Designing a nanobody against a LytR/AlgR family response regulator

A phenylalanine sits on a helix of our target, with hydrophobic neighbours and acidic side chains close by. The protein is a LytR/AlgR family response regulator transcription factor from Bacteroidota, and our binder is a nanobody. All the structures and binding effects we discuss are computed, and none has been measured.

Target sequence: MKVYILEDEINILRYIISLVENIPYLQIVGYSAEVAKAKKELPELNPDLILADIQLRDGSSFQIFEDLDIDTQIIFVTAYDQFAIDALNLGAFGYLLKPIDPTTFNQTLDKCYRKQEQFRFDKNQF

Starting nanobody: QVQLQESGGGLVQPGGSLRLSCAASGTTRRLSAMGWYRQAPGKERELVASILTSRNTKYAESVEGRFTISRDNVKNTLYLQMNSLKPEDTAMYYCRDYSSQSWGQGTQVTVSS

Co-folded model of the target and the binder:
Amino acid sequence: MKVYILEDEINILRYIISLVENIPYLQIVGYSAEVAKAKKELPELNPDLILADIQLRDGSSFQIFEDLDIDTQIIFVTAYDQFAIDALNLGAFGYLLKPIDPTTFNQTLDKCYRKQEQFRFDKNQF
Amino acid sequence: QVQLQESGGGLVQPGGSLRLSCAASGTTRRLSAMGWYRQAPGKERELVASILTSRNTKYAESVEGRFTISRDNVKNTLYLQMNSLKPEDTAMYYCRDYSSQSWGQGTQVTVSS
Repeated sequence: MKVYILEDEINILRYIISLVENIPYLQIVGYSAEVAKAKKELPELNPDLILADIQLRDGSSFQIFEDLDIDTQIIFVTAYDQFAIDALNLGAFGYLLKPIDPTTFNQTLDKCYRKQEQFRFDKNQF
Repeated sequence: QVQLQESGGGLVQPGGSLRLSCAASGTTRRLSAMGWYRQAPGKERELVASILTSRNTKYAESVEGRFTISRDNVKNTLYLQMNSLKPEDTAMYYCRDYSSQSWGQGTQVTVSS
């Protein structure tokens, strides 16, 4: 499963990368600290999953989803603030609260992977 | 600053239909994550429906199957199609742009009891 990461804090980004690298069915295809960079890269990379912080240096990550492929799953990674309520109100696959608990991370990603595999199976039957 | 203007509210009988519109101005970017909220007198504002992408939508349980959220990125307009309206749907309906955290002025929907 191809993963793209949106996070503007380098220590948190390194931690998320380490969590993803411990999951053998995941592959990091890119990351960005900026909305502008993500909007340029995502159409070419076509990830299966985006792990997105909501607030980035140059704006809200909510802006990137207007042009996304409908097959891409979204998990918000958020602090407990007013943006967390907005993430809950949006129809993303899930959310992860900072600081990220490794057990919760693994469980959430496993559920996303199983849903993605079911979606690929159904799509290939056509 | 994004400016949001709702329209399409009004008085309707139970079982009737309305289509709400929310026009965005003051921006050149396409709308992205958007939502409809409502507030009845004496109650807190509550989520009615939200849209992240064309396939990522969420509905309040009380409106699921009756309401449909949609977006037209050419017109930069958010819609709420409301069918099978009930008296408990009576509220001021607000549009929200999550990216800018902007709210519209609201449009009143009244379903006669």

We number each chain sequentially, without an antibody scheme, so that phenylalanine is F62. At the start, the binder's CDR1 and CDR3 loops meet it, while CDR2 lies against target F65 and L90, and the framework's Y37 and L47 touch target N89. Each step mutates the best design so far and is compared with it.

Step 1. We begin with Y98K, in CDR3, where the tyrosine rests against target F62, D86 and L90. The modelled interaction gets much weaker, and no reliable pose emerges. Lysine could in principle pair with D86, but it probably cannot replace a ring between two hydrophobic side chains.

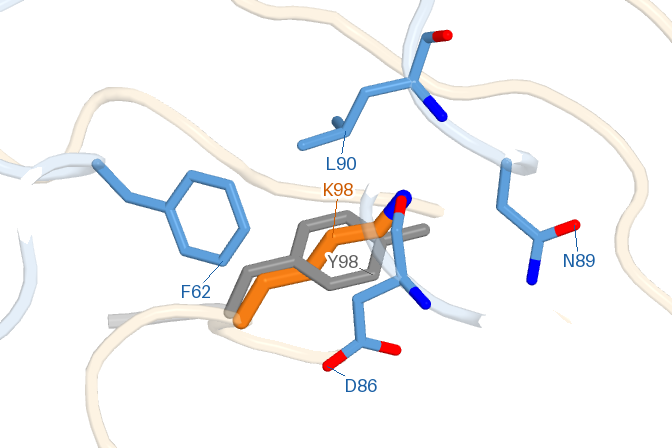
Y98K, laid onto the earlier design's pose, with the old side chain gray, the new one orange and target F62, D86, N89 and L90 blue. Each close-up shows one of several predicted models, with close polar atoms joined by dashes; a bond that most other predictions lack is treated as absent in the text.

Step 2. S50A trims a CDR2 serine that touches target L90 and hydrogen-bonds to the backbone of N89. The modelled interaction weakens. The binder's placement is uncertain, but since only a hydroxyl is removed, the lost hydrogen bond is the likely cause.

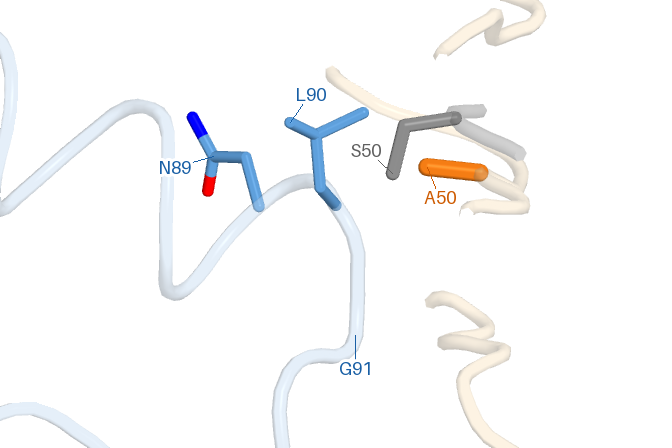
S50A beside target N89, L90 and G91.

Step 3. N56R+T57I changes two CDR2 residues that only graze target G91. The modelled interaction becomes much stronger, and we carry both forward. R56 hydrogen-bonds to the backbone of target D69, I70 and T72 and lies against I70 and I74, while I57 makes no lasting contact. The pose shifts, bringing binder T53 and S54 onto target E66 and breaking binder R30's salt bridge to target D67. Arginine's reach is a plausible explanation, though the two mutations are not tested separately.

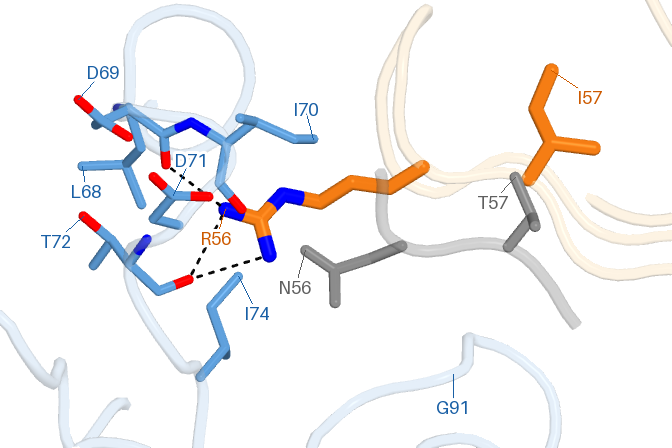
N56R+T57I with target D69, I70, T72, I74 and G91.

Step 4. Next comes S50L+L52W+Y98F+S99T. In CDR2, S50 and L52 together cover target F62, F65, N89 and L90; in CDR3, Y98 and S99 cover S60, F62, D86 and L90. We get a far weaker modelled interaction, with no dependable pose. Crowding in CDR2 or the loss of hydroxyls could be responsible.

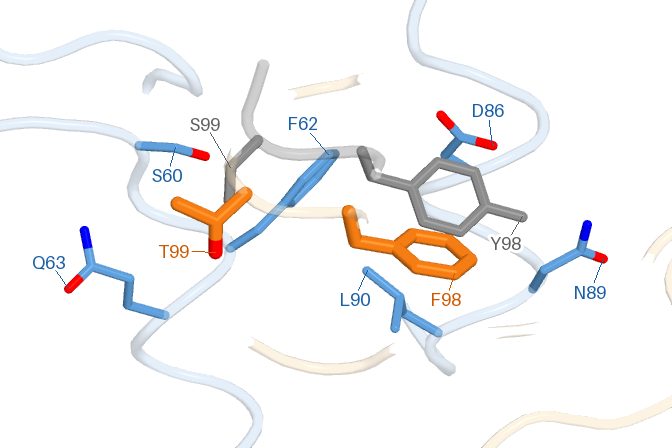
The Y98F+S99T mutations near target S60, F62, D86 and L90.

Step 5. S50D+L52I alters the serine bonded to target N89's backbone and the leucine nestled among target F62, F65 and L90. The modelled interaction weakens sharply, and the pose is unresolved. Burying a charge may be costly, and isoleucine's branching may fit poorly.

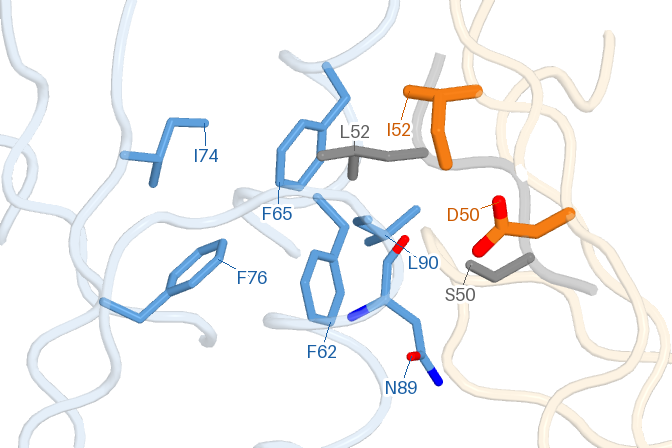
S50D+L52I facing target F62, F65, N89 and L90.

Step 6. R56W+Y98F replaces the arginine that grips the backbone around target I70, and the tyrosine over target F62, D86 and L90. The modelled interaction is much weaker. With no trustworthy pose, we can only suspect the loss of arginine's hydrogen bonds, tyrosine's hydroxyl or both.

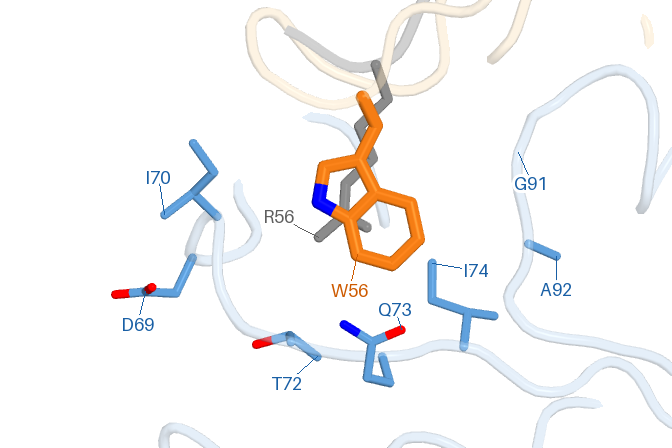
R56W near target D69, I70 and T72.

Step 7. Y98P puts proline where that tyrosine meets target F62, D86 and L90. This greatly weakens the modelled interaction. Proline touches target F62 and F83 but leaves D86 and L90, and binder R71 loses a salt bridge to target E66. New contacts elsewhere apparently cannot compensate.

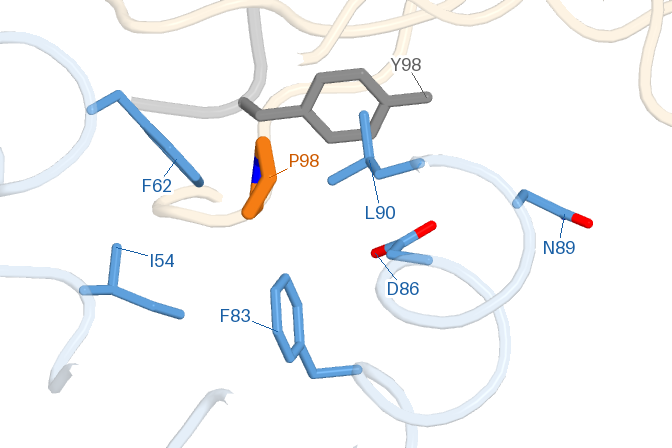
Y98P among target F62, F83, D86 and L90.

Step 8. T53N+R56F+I57T+K58R reworks CDR2. T53 touches target F65 and E66, R56 bonds to the backbone around target I70, I57 has no regular partner, and K58 bonds to target L88's backbone. The modelled interaction comes out far weaker, without a settled pose. Phenylalanine cannot make arginine's side-chain hydrogen bonds, which may be part of the reason.

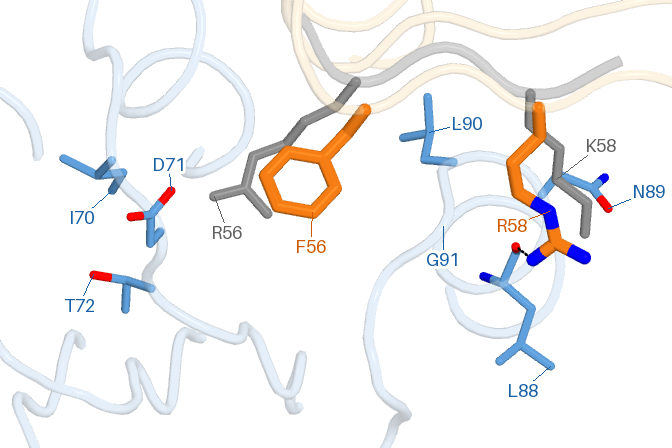
The R56F+K58R mutations with target I70, T72, L88 and N89.

Step 9. Now consider S32Y+T53S+S99W+Q101L. In CDR1, S32 touches target F62; in CDR2, T53 meets F65 and E66; in CDR3, S99 bonds to S60 and touches F62, while Q101 brushes F83. The modelled interaction gets stronger, and we keep all four. Y32 covers target F62 and Q63, and W99 spreads over G59, S60, F62 and Q63. Binder S53 retains the threonine's partners, and L101 skims target D86. The added aromatic surface probably helps, but this step isolates no single mutation.

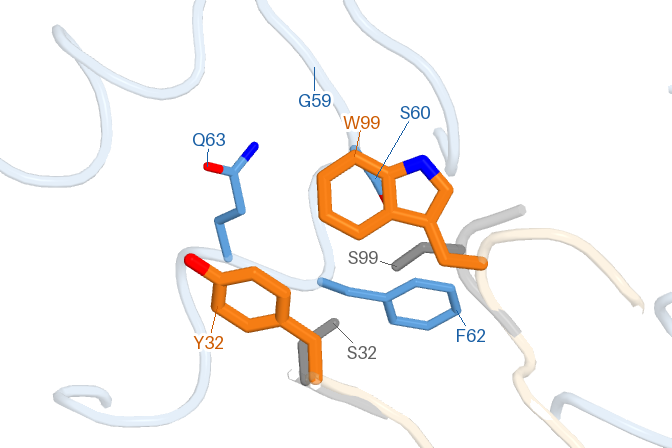
The S32Y+S99W mutations around target G59, S60, F62 and Q63.

Step 10. Y32V+L52Q changes the tyrosine on target F62 and Q63 and the leucine on F62, F65 and L90. The result is a much weaker modelled interaction and no clear pose. Valine offers less surface, and polar glutamine presumably suits the hydrophobic patch poorly.

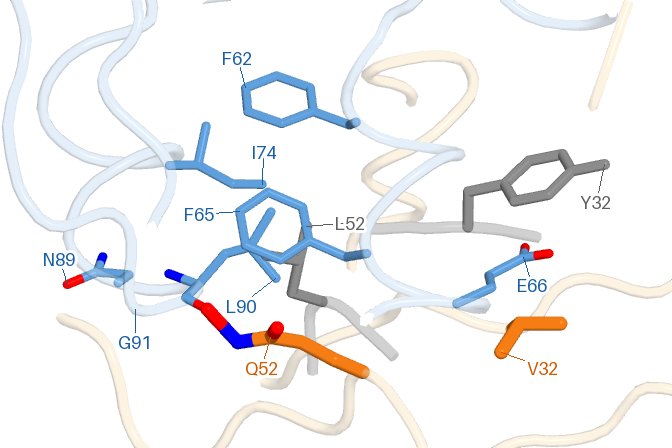
Y32V+L52Q near target F62, F65, E66 and L90.

Step 11. S54A takes the hydroxyl from a CDR2 serine that hydrogen-bonds to target E66 through both side chain and backbone. The modelled interaction strengthens, so the alanine stays. It hardly reaches E66, although binder Y32 now touches that residue, and binder S53 leaves target F65. These contacts do not readily explain the gain.

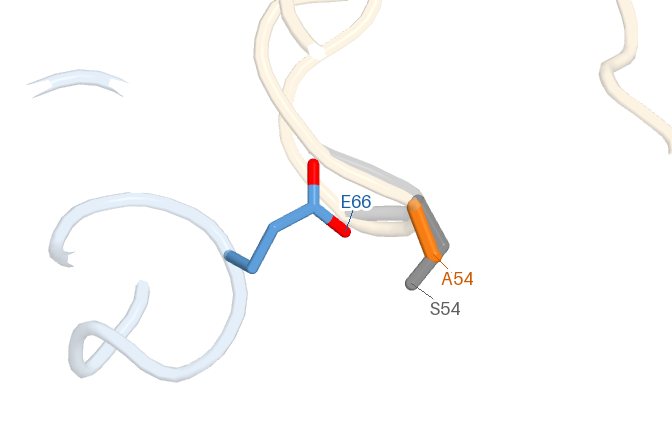
S54A beside target E66.

Step 12. Y32W+I51N+S53R+K58Q spans CDR1 and CDR2. Y32 lies on target F62, Q63 and E66, I51 grazes target L90, S53 touches target E66, and K58 meets target L88 and N89. The modelled interaction gets far weaker. No convincing pose remains, and we cannot tell which mutation is responsible.

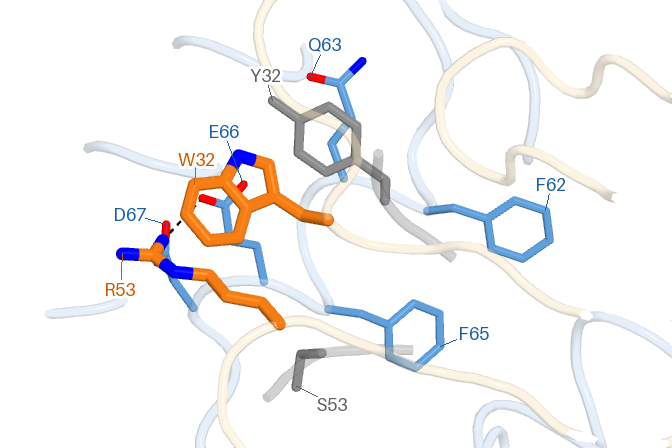
The Y32W+S53R mutations near target F62, Q63, F65 and E66.

Step 13. Y32N+R56V+K58N+L101R replaces a ring on target F62, the two basic residues bonded to the backbone around I70 and at L88, and a leucine now touching target Y80. Here the modelled interaction is much weaker and the placement uncertain. Giving up packing and backbone hydrogen bonds together is a likely cause.

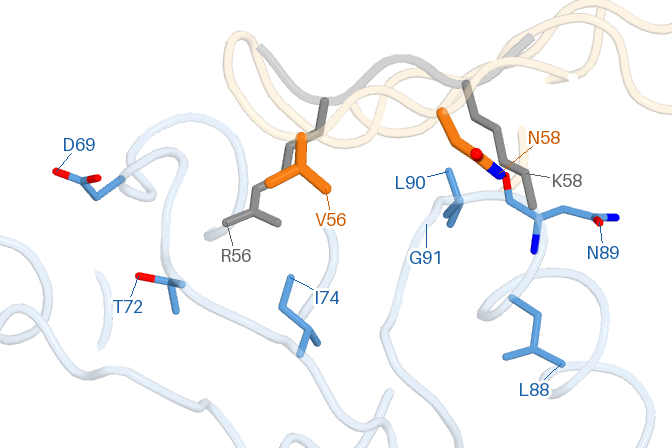
The R56V+K58N mutations with target D69, T72, L88 and N89.

Step 14. Y32E swaps the ring on target F62, Q63 and E66 for an acid. The modelled interaction gets weaker. Glutamate still touches F62 and hydrogen-bonds to target S60 and Q63, but binder W99 loses target G59 and Q63. The new bonds seem worth less than the aromatic packing.

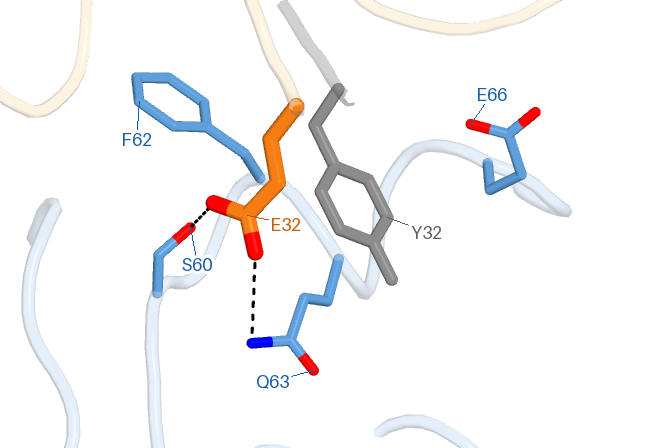
Y32E with target S60, F62, Q63 and E66.

Step 15. R96L changes the CDR3 arginine that forms a salt bridge with target D86. The modelled interaction weakens greatly. Leucine only brushes target A87, the pose shifts, and binder Y37 and L47 let go of target N89. This suggests that the charge pair helps position the whole nanobody.

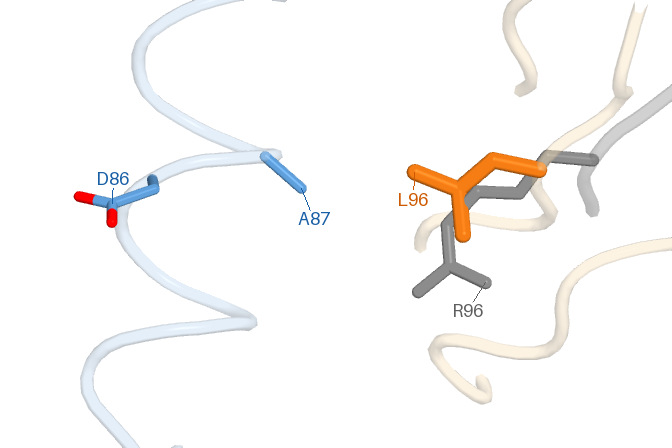
R96L beside target D86 and A87.

Step 16. R30T+S53G shortens two residues near target E66: R30 in CDR1 grazes it, and S53 rests on it. We see a weaker modelled interaction. T30 has no stable partner, and G53 only skims target F65 and E66. Binder R55 gains bonds to the target backbone, but L52 loses target L90 and W99 loses target G59 and Q63, so looser packing may be the cost.

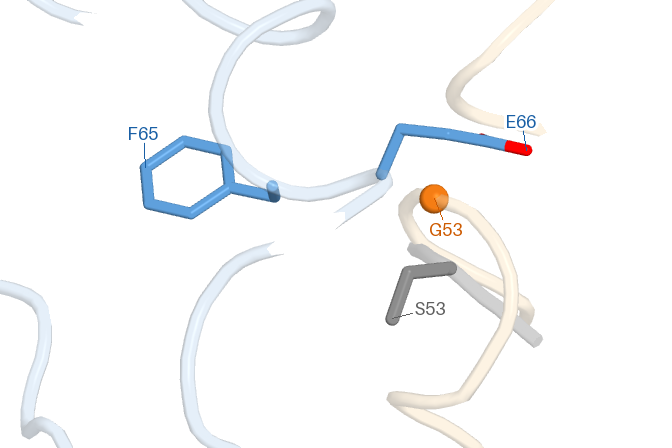
S53G near target F65 and E66.

Step 17. W99Y exchanges the tryptophan over target G59, S60, F62 and Q63 for another aromatic residue. The modelled interaction becomes weaker. Tyrosine keeps S60 and F62, touches target I54 and hydrogen-bonds to target Q55, but gives up G59 and Q63. The broader indole appears to fit this surface better.

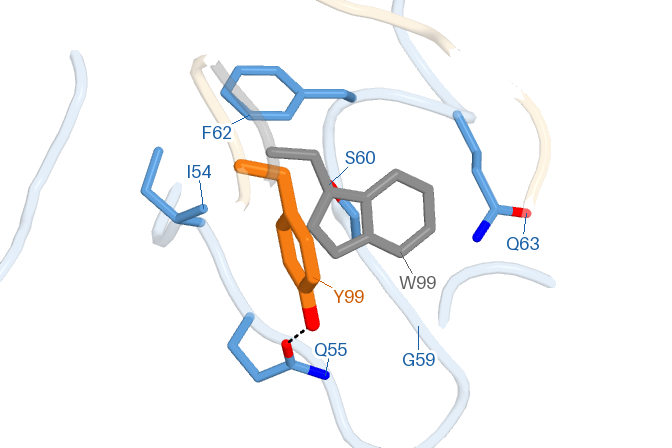
W99Y with target I54, Q55, G59, S60, F62 and Q63.

Step 18. Y98M places methionine where tyrosine contacts target F62, D86 and L90. The modelled interaction turns much weaker. Methionine holds D86 and L90 but misses F62, the reverse of proline, which suggests that this position needs to span all three.

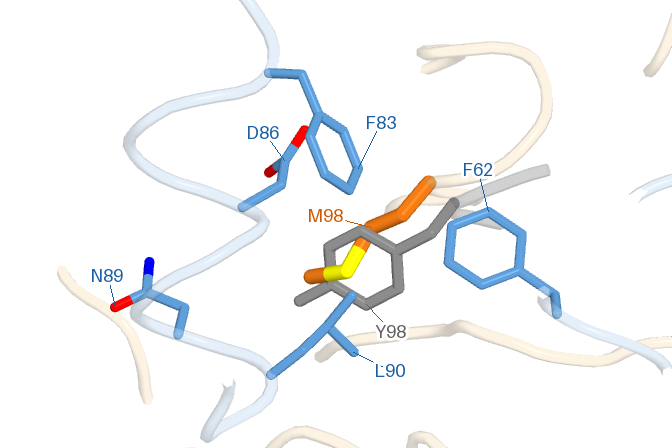
Y98M among target F62, D86 and L90.

The best design overall is the one from step 11. It carries S32Y+T53S+S54A+N56R+T57I+S99W+Q101L, and its modelled interaction is much stronger than the starting nanobody's, with a confidently predicted interface.

Final nanobody: QVQLQESGGGLVQPGGSLRLSCAASGTTRRLYAMGWYRQAPGKERELVASILSARRIKYAESVEGRFTISRDNVKNTLYLQMNSLKPEDTAMYYCRDYWSLSWGQGTQVTVSS

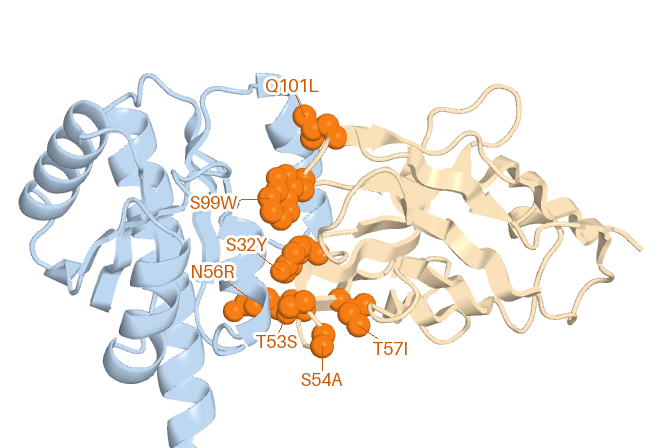
The whole final complex, with the target pale blue, the binder pale orange and the side chains that differ from the start as orange spheres.

So what does this target want? The predictions favor aromatic side chains around target F62: tyrosine at binder positions 32 and 98, and tryptophan at 99. They also favor serine at 50, bonded to target N89's backbone, and arginine at 96, paired with target D86. At binder position 54, alanine is preferred to serine despite the hydrogen bonds it gives up.

With evidence only from combined mutations, the predictions also favor binder L52 in the hydrophobic patch of target F62, F65 and L90, and the long, basic R56 and K58 reaching the target's backbone. They argue against shrinking the aromatic residues or replacing them with charges, putting polar groups into that patch, and removing the salt bridge to D86.